The target is an SCP2 domain-containing protein.

Target sequence: MRFGSNEYLQKVKEITNSDEKYEQMVKNEDATYTFIIEPEPEKGVKEGIVLGYSMKNGKMVDIWPGERETDFVISGSYGVWVDLVTGRMGVTSAFLQRKLRIRGEFSRILKLSKPTEYWIQLLRKIPTEFDGVYSKFNIGGES

Starting minibinder sequence: MSIEEVFAEESEELIKIVEENGGVYEILNDVIYDELAQQEDPVTDPEQLRRLFRRIRRRVIRRLRRWLRRRRR

Modelled complex:
């Protein structure tokens, strides 16, 4: 399925809500997130992606395309997001190297670093097709 | 240790310090924001990260101690 498509978003919600370990890690960290995935036209990624989701009591209660007002806003180039989802780079490393920009309360970011690294690993279970030159990193899916 | 592992460890320790000393997360947020804004170069290795957290921890402890003294009065 295409990265950032409505089908992809619904699968993200399904996988997130099926994992009991992640639920326990974040059951006390209710938050809302916006992800801004910036285009790279010269690499065949003509349009960016904006999406968001809401976590409540350890469950993803909503996931949506487009921008809403949220507790955290995370932005970076399409290629950085490909690197994160495929495991070529860690989320913390991307933030510290300034490849991801994060707006939000830093004390909460510190609490979320470990759950977020785990959560990204769950997303690798989703069969994922990337755009442009990044299609060479497509995820075939499977457990 | 990887950067990810150092970050997680140092973050847990820092949260613990705040919670044991009045739970004033605003102090933690202010110090972290200020220290990150002062970084000239990206943090690229675990030792750089440990040094950054050491500065953050020292400043947080100092401000928490000052806040606690004012509260007792």

All structures and outcomes here come from comparing computed predictions, not from measurements.

## Mutant 1: N29Y and D41Q

Q: The binder's N29, in helix 2, hydrogen-bonds to target E105 and the backbone of S107, while its loop residue D41 grazes target R98. Are N29Y and D41Q together predicted to help binding, hinder it, or neither?

A: They hinder it greatly, and no reliable pose emerges. Losing the asparagine's hydrogen bonds is a plausible cause, though D41Q may contribute.

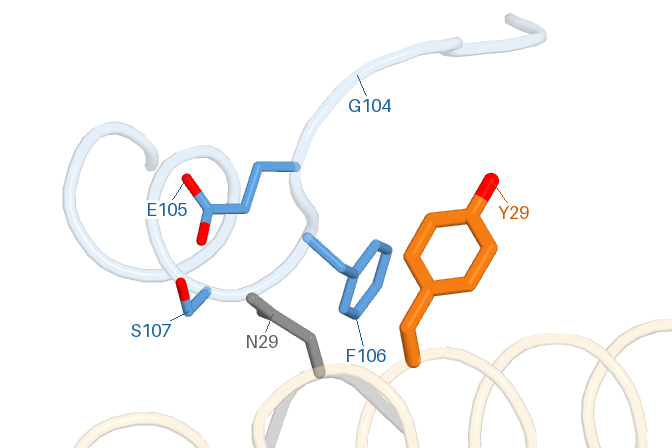
N29Y near target E105, F106 and S107, with the old side chain gray, the new one orange and target residues blue. Here and below, any dashes link polar atoms that lie close in one sampled model; some don't hold up in repeat predictions, and the text doesn't count them.

## Mutant 2: I3L

Q: In helix 1, the binder's I3 rests against target L96. Would I3L hurt the modelled grip?

A: Yes, it should weaken binding. The binder's placement becomes uncertain. Leucine is similarly hydrophobic but branches differently, so shape may matter here.

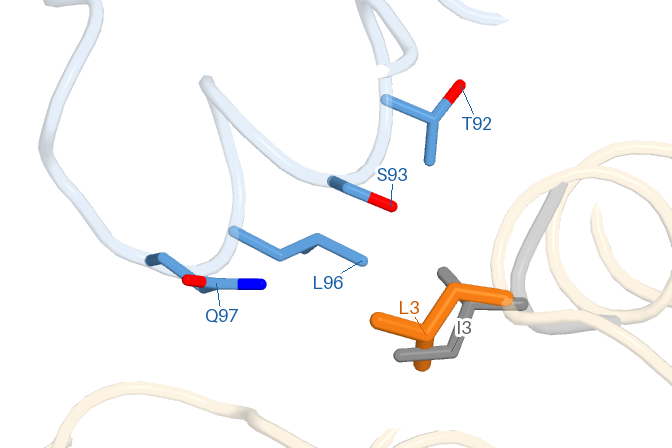
I3L beside target T92, S93, L96 and Q97.

## Mutant 3: I3V and P42K

Q: The binder's I3 touches target L96, and its loop residue P42 touches target Q97. Should a mutant with I3V and P42K bind worse than the running best?

A: Yes, it is predicted to bind worse, with no dependable pose. Valine's shorter reach or the loss of proline's rigidity could be responsible.

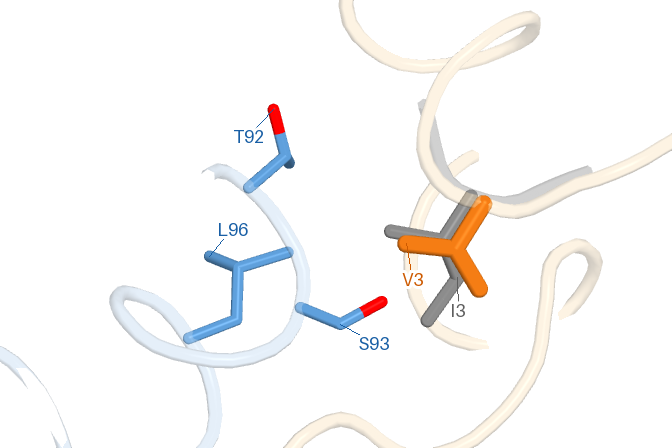
I3V beside target T92, S93 and L96.

## Mutant 4: E4L and L49Y

Q: The binder's E4, in helix 1, hydrogen-bonds to target S93 near the like-charged E117. Its L49, in helix 3, meets target L96. Do E4L and L49Y reduce predicted affinity?

A: Yes, sharply, and the pose is unresolved. The pair may break a useful hydrogen bond, crowd target L96, or both.

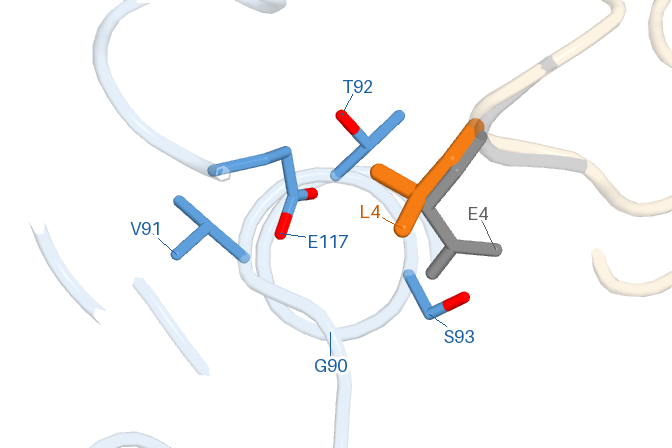
E4L overlaid on the earlier pose, near target T92, S93 and E117.

## Mutant 5: S11Q

Q: The binder's small S11, in helix 1, sits against target L110. What is the verdict on S11Q: a help, a hindrance, or neither?

A: A large hindrance to predicted binding. No trustworthy pose shows why, but glutamine may be too long for the space.

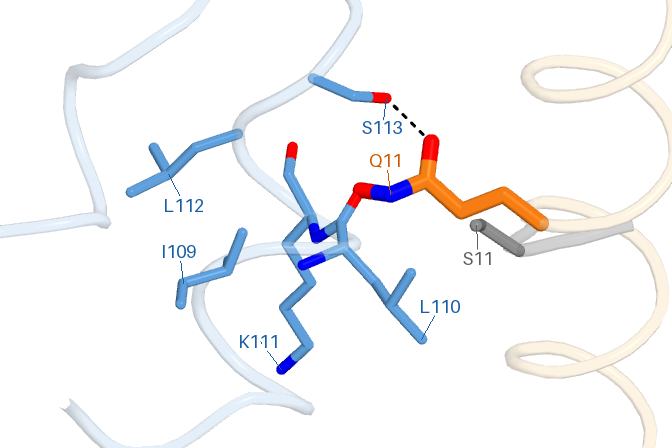
S11Q with target residues I109 to S113.

## Mutant 6: E12K and Y33R

Q: The binder's E12, in helix 1, forms a salt bridge with target K114, and its Y33, in helix 2, leans on target F106. Would E12K with Y33R hurt the grip?

A: No, predicted binding holds about steady, and the start remains the running best. Binder K12 has no lasting contact and A8 leaves target K114, while R33 still meets target F106. The salt bridge may be dispensable, or the mutations may offset each other.

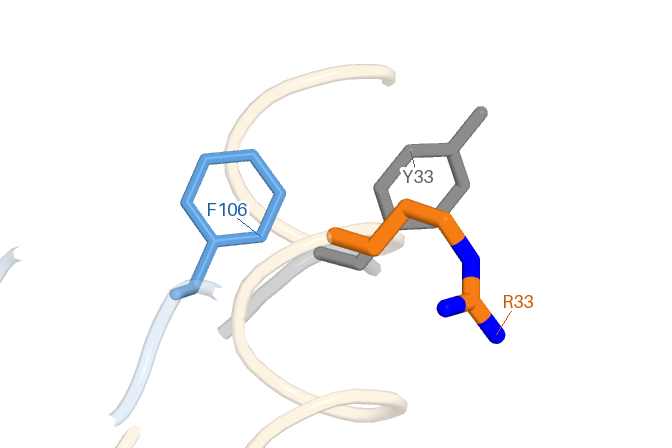
Y33R beside target F106.

## Mutant 7: N29V and P42K

Q: The binder's N29 hydrogen-bonds to target E105 and S107, and its P42 lies against target Q97. Is N29V with P42K expected to bind worse than the running best?

A: Yes, far worse, without a reliable pose. Valine's side chain cannot make those hydrogen bonds, although its effect cannot be separated from that of P42K.

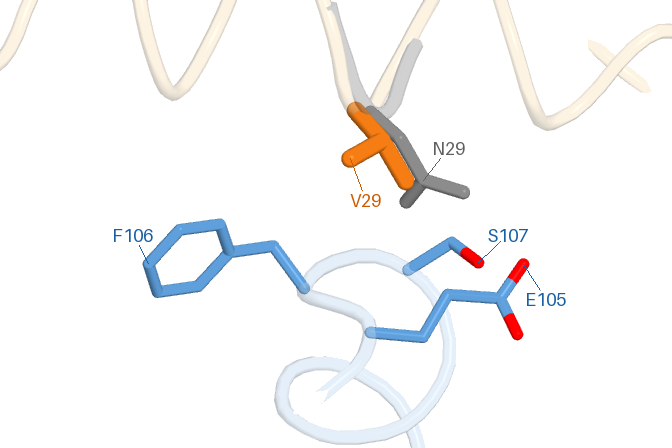
N29V overlaid on the earlier pose, near target E105, F106 and S107.

## Mutant 8: Q39Y

Q: The binder's loop residue Q39 hydrogen-bonds through its backbone to target R98. Does Q39Y reduce computed affinity?

A: Yes, it does, and the pose becomes uncertain. Tyrosine offers the same backbone atoms, so perhaps its ring suits the loop poorly.

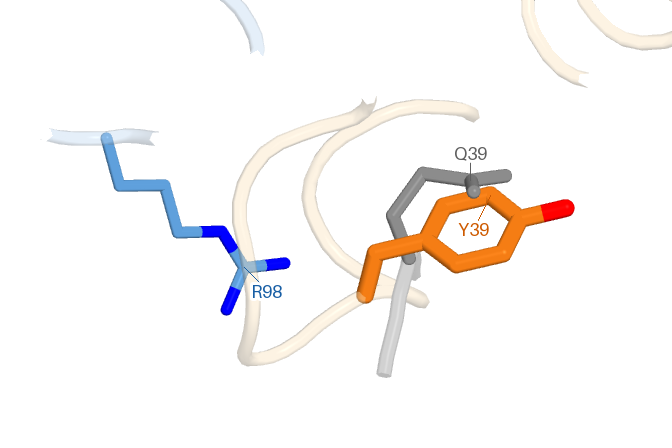
Q39Y overlaid on the earlier pose, near target R98.

## Mutant 9: F7T

Q: The binder's F7, in helix 1, nestles among target T92, L96, L110 and S113. Does F7T help, hinder, or do neither?

A: It hinders predicted binding severely, leaving no convincing pose. Small, polar threonine probably cannot cover the patch that the aromatic ring buries.

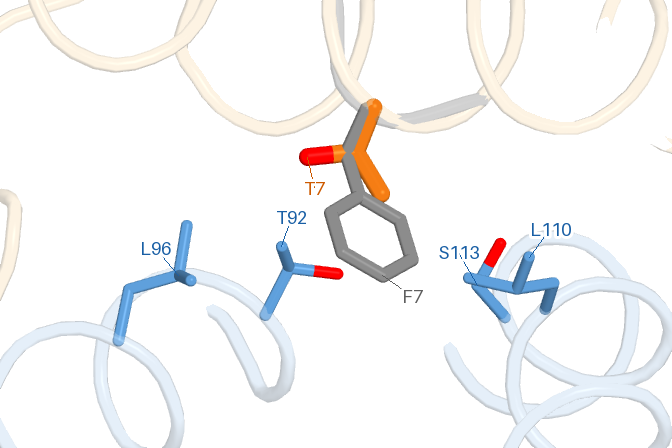
F7T overlaid on the earlier pose, among target T92, L96, L110 and S113.

## Mutant 10: E12L and V24N

Q: The binder's E12 pairs with target K114, while its loop residue V24 has no consistent target contact. Would E12L with V24N hurt the grip?

A: No, predicted binding improves, and both mutations enter the running best. Neither new residue steadily touches the target. Elsewhere, binder I15, V43 and T44 gain packing against target L110, L96 and Q97 respectively, while binder A8 loses target K114. The binder may settle differently, but neither mutation can be credited alone.

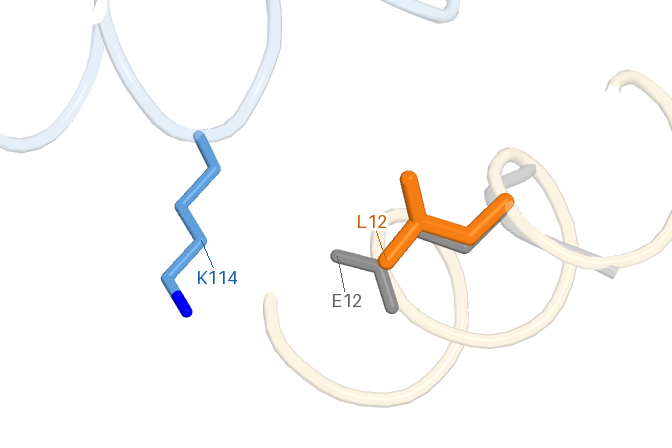
E12L near target K114.

## Mutant 11: E19V and E40P

Q: The binder's E19, in helix 1, just brushes target K111, as its loop residue E40 does target R98. Should E19V with E40P bind worse than the new running best?

A: Yes, the prediction is worse. V19 has no persistent contact, and P40 still only skims the target's R98. These marginal contacts do not explain the loss.

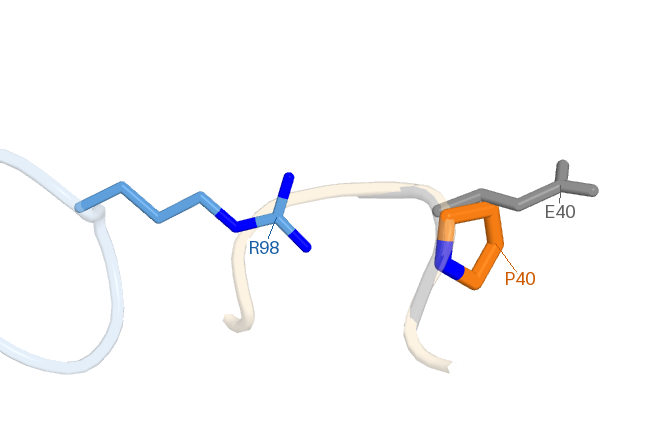
E40P near target R98.

## Mutant 12: E40D

Q: E40D shortens the binder's acidic loop residue that grazes target R98. Does it reduce predicted affinity?

A: No, it leaves it about the same, and the mutation is not kept. D40 makes no stable contact, suggesting that glutamate's extra length adds little.

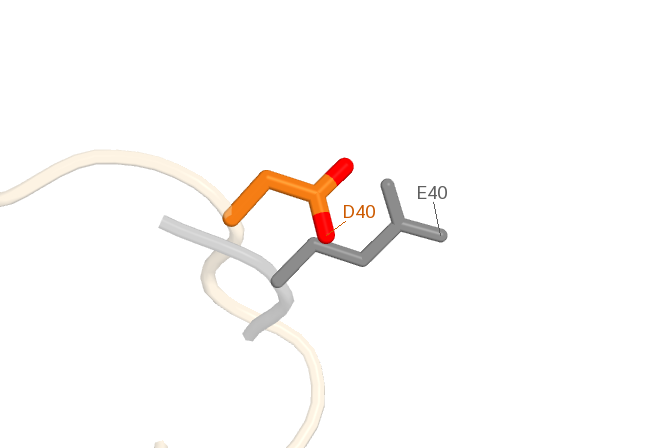
E40D, with no target residue close enough to draw.

## Mutant 13: V43I

Q: The binder's loop residue V43 presses against target L96. Is V43I a help, a hindrance, or neither?

A: A large help to predicted binding, and it joins the running best. I43 both packs against target L96 and makes a backbone-to-backbone hydrogen bond with it, a bond also seen in the starting design. The extra carbon may let the loop satisfy both interactions at once.

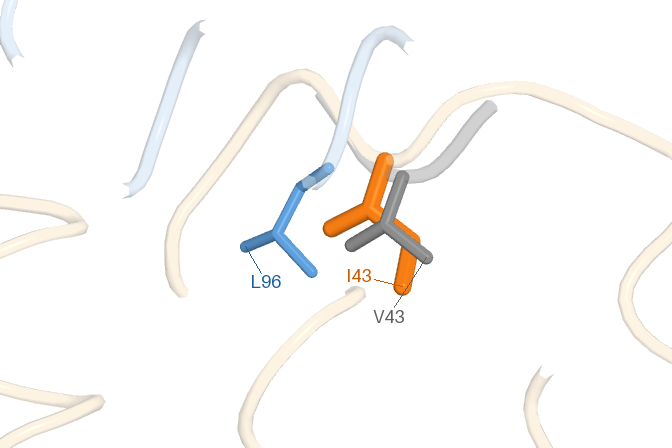
V43I beside target L96.

## Mutant 14: I15Q

Q: The binder's I15, in helix 1, lies across target L110 and K111. Would I15Q hurt the modelled grip?

A: Yes, badly. Q15 retains only target K111, and binder L14 also loses target L110. A polar amide is probably a poor cover for that leucine.

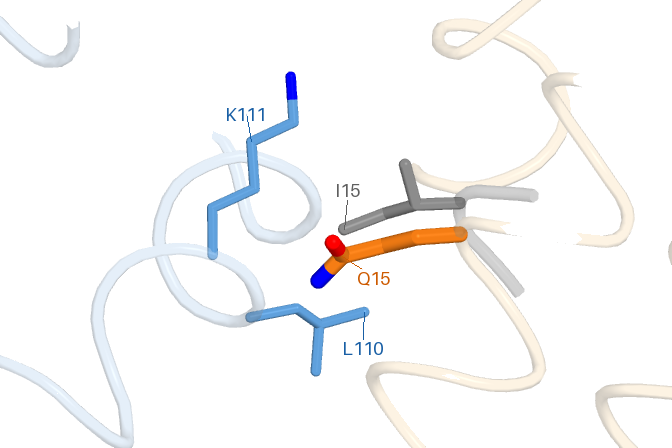
I15Q beside target L110 and K111.

## Mutant 15: Q39Y on a new background

Q: The binder's Q39 still bonds through its backbone to target R98. Is Q39Y expected to bind worse than the current running best?

A: Yes, far worse. Y39 keeps the bond and binder I3 gains contact with target L96, but binder E40 loses its backbone bond to target R98 and binder L14 parts from target L110. The ring may shift the loop and unsettle the wider interface.

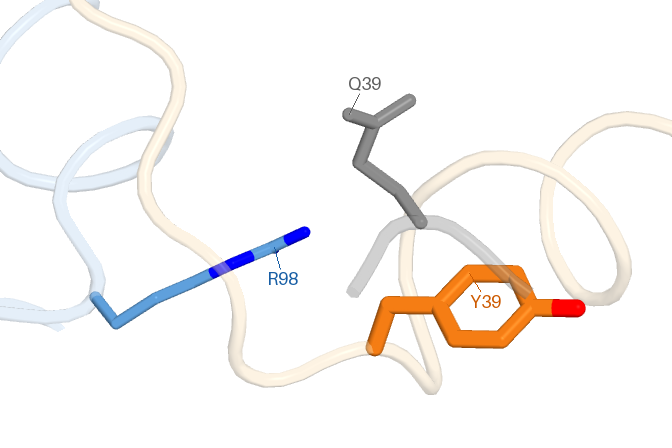
Q39Y near target R98, with the old binder overlaid on the new pose.

## Mutant 16: Y33R

Q: The binder's Y33 rests on target F106. Does Y33R on its own reduce predicted affinity?

A: No, it raises it, and the mutation is carried forward. R33 stays against target F106, and binder I3 gains contact with target S93. Arginine's positive charge may interact favorably with the aromatic ring, though the contacts do not establish this.

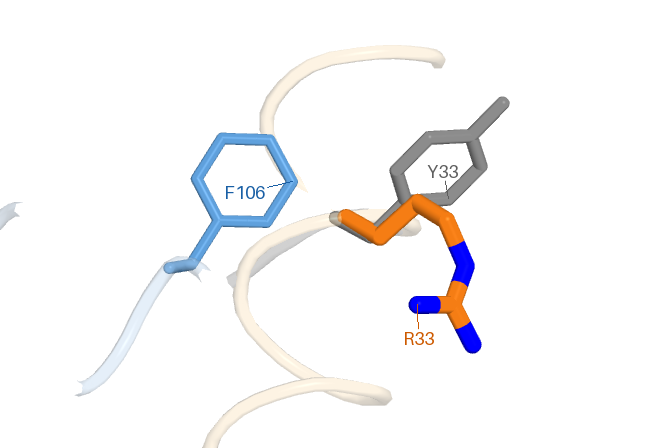
Y33R next to target F106.

## Mutant 17: I3T and E4K

Q: The binder's I3 touches target S93. Its E4 hydrogen-bonds to that serine's side chain and backbone, and lies against target E117. Do I3T and E4K together help, hinder, or do neither?

A: They hinder predicted binding. T3 hydrogen-bonds to target S93, while K4 keeps only the packing against target E117. Losing glutamate's bonds may outweigh relief from charge repulsion, though I3T could share the blame.

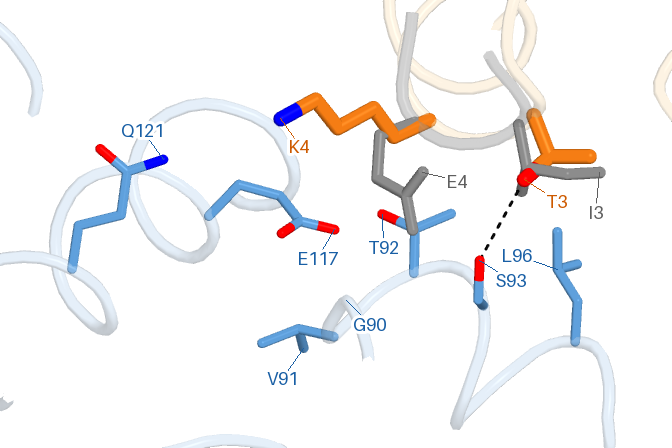
E4K and I3T near target S93, L96, E117 and Q121.

## Mutant 18: E4P and R33K

Q: The binder's E4 bonds to target S93, and its R33 meets target F106. Would E4P with R33K hurt the grip?

A: Yes, binding is expected to weaken. P4 touches target E117 and K33 touches target F106, but target S93 loses the glutamate's hydrogen bonds and its contact with binder I3. That is a likely cause, although R33K may also matter.

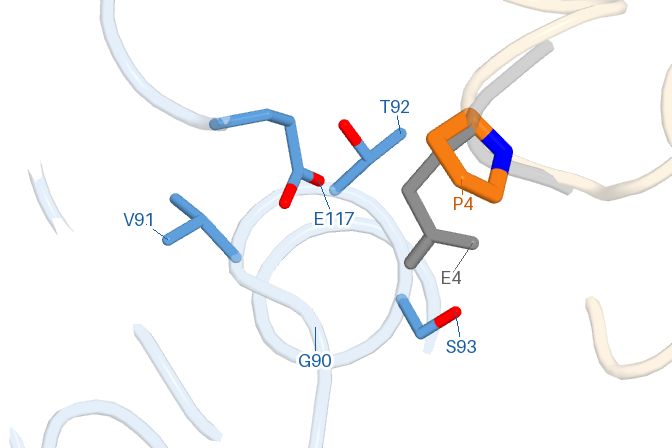
E4P near target T92, S93 and E117.

## Mutant 19: E4I

Q: E4I alone replaces the binder glutamate that bonds to target S93 beside E117. Should it bind worse than the running best?

A: Yes, far worse in the prediction. I4 still touches target E117, but the hydrogen bonds vanish. Binder I3 moves from target S93 to L96, and binder A8 regains target K114. Bonding to the serine appears to matter more than removing the like charge.

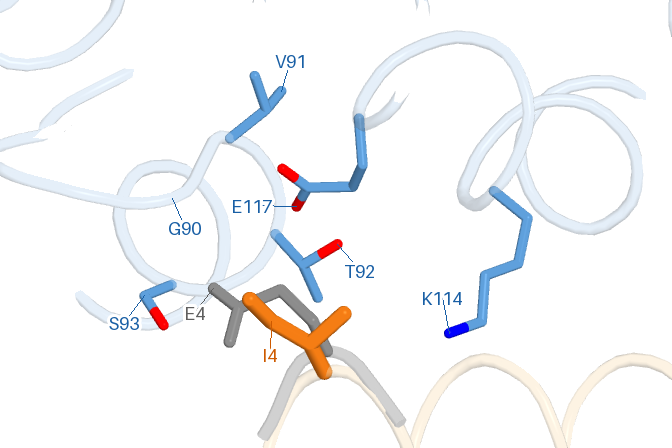
E4I near target S93, K114 and E117.

## The overall best

The best design carries E12L, V24N, Y33R and V43I. It has a confidently modelled interface and is predicted to bind far better than the start.

Final sequence: MSIEEVFAEESLELIKIVEENGGNYEILNDVIRDELAQQEDPITDPEQLRRLFRRIRRRVIRRLRRWLRRRRR

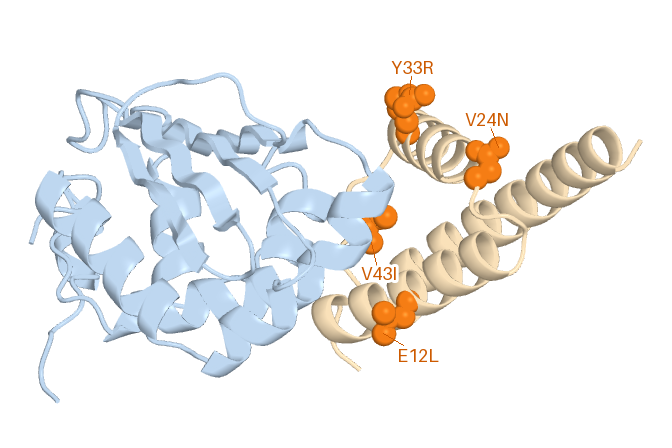
The final complex, with the target pale blue, the binder pale orange and side chains that differ from the start as orange spheres.

## What this target wants

The predictions favor hydrophobic cover over target F95, L96, F106 and L110. The binder supplies it with aromatic F7 and aliphatic L14, I15, I32, L36, I43 and L49. Single mutations support phenylalanine at position 7 and isoleucine at 3, 15 and 43. They also favor a small serine over glutamine at 11, and arginine over tyrosine at 33, facing target F106.

Around that patch, the predictions favor keeping hydrogen bonds: binder E4 to target S93, the backbone of binder Q39 and E40 to target R98, and the backbone of binder I43 to target L96. Binder N29, bonded to target S107, also looks valuable, though it is only ever changed alongside another residue. The salt bridge to target K114 appears dispensable.

The predictions argue against small or polar replacements for the binder's main hydrophobic contacts, tyrosine at position 39, and removing E4 merely because it sits near another negative charge.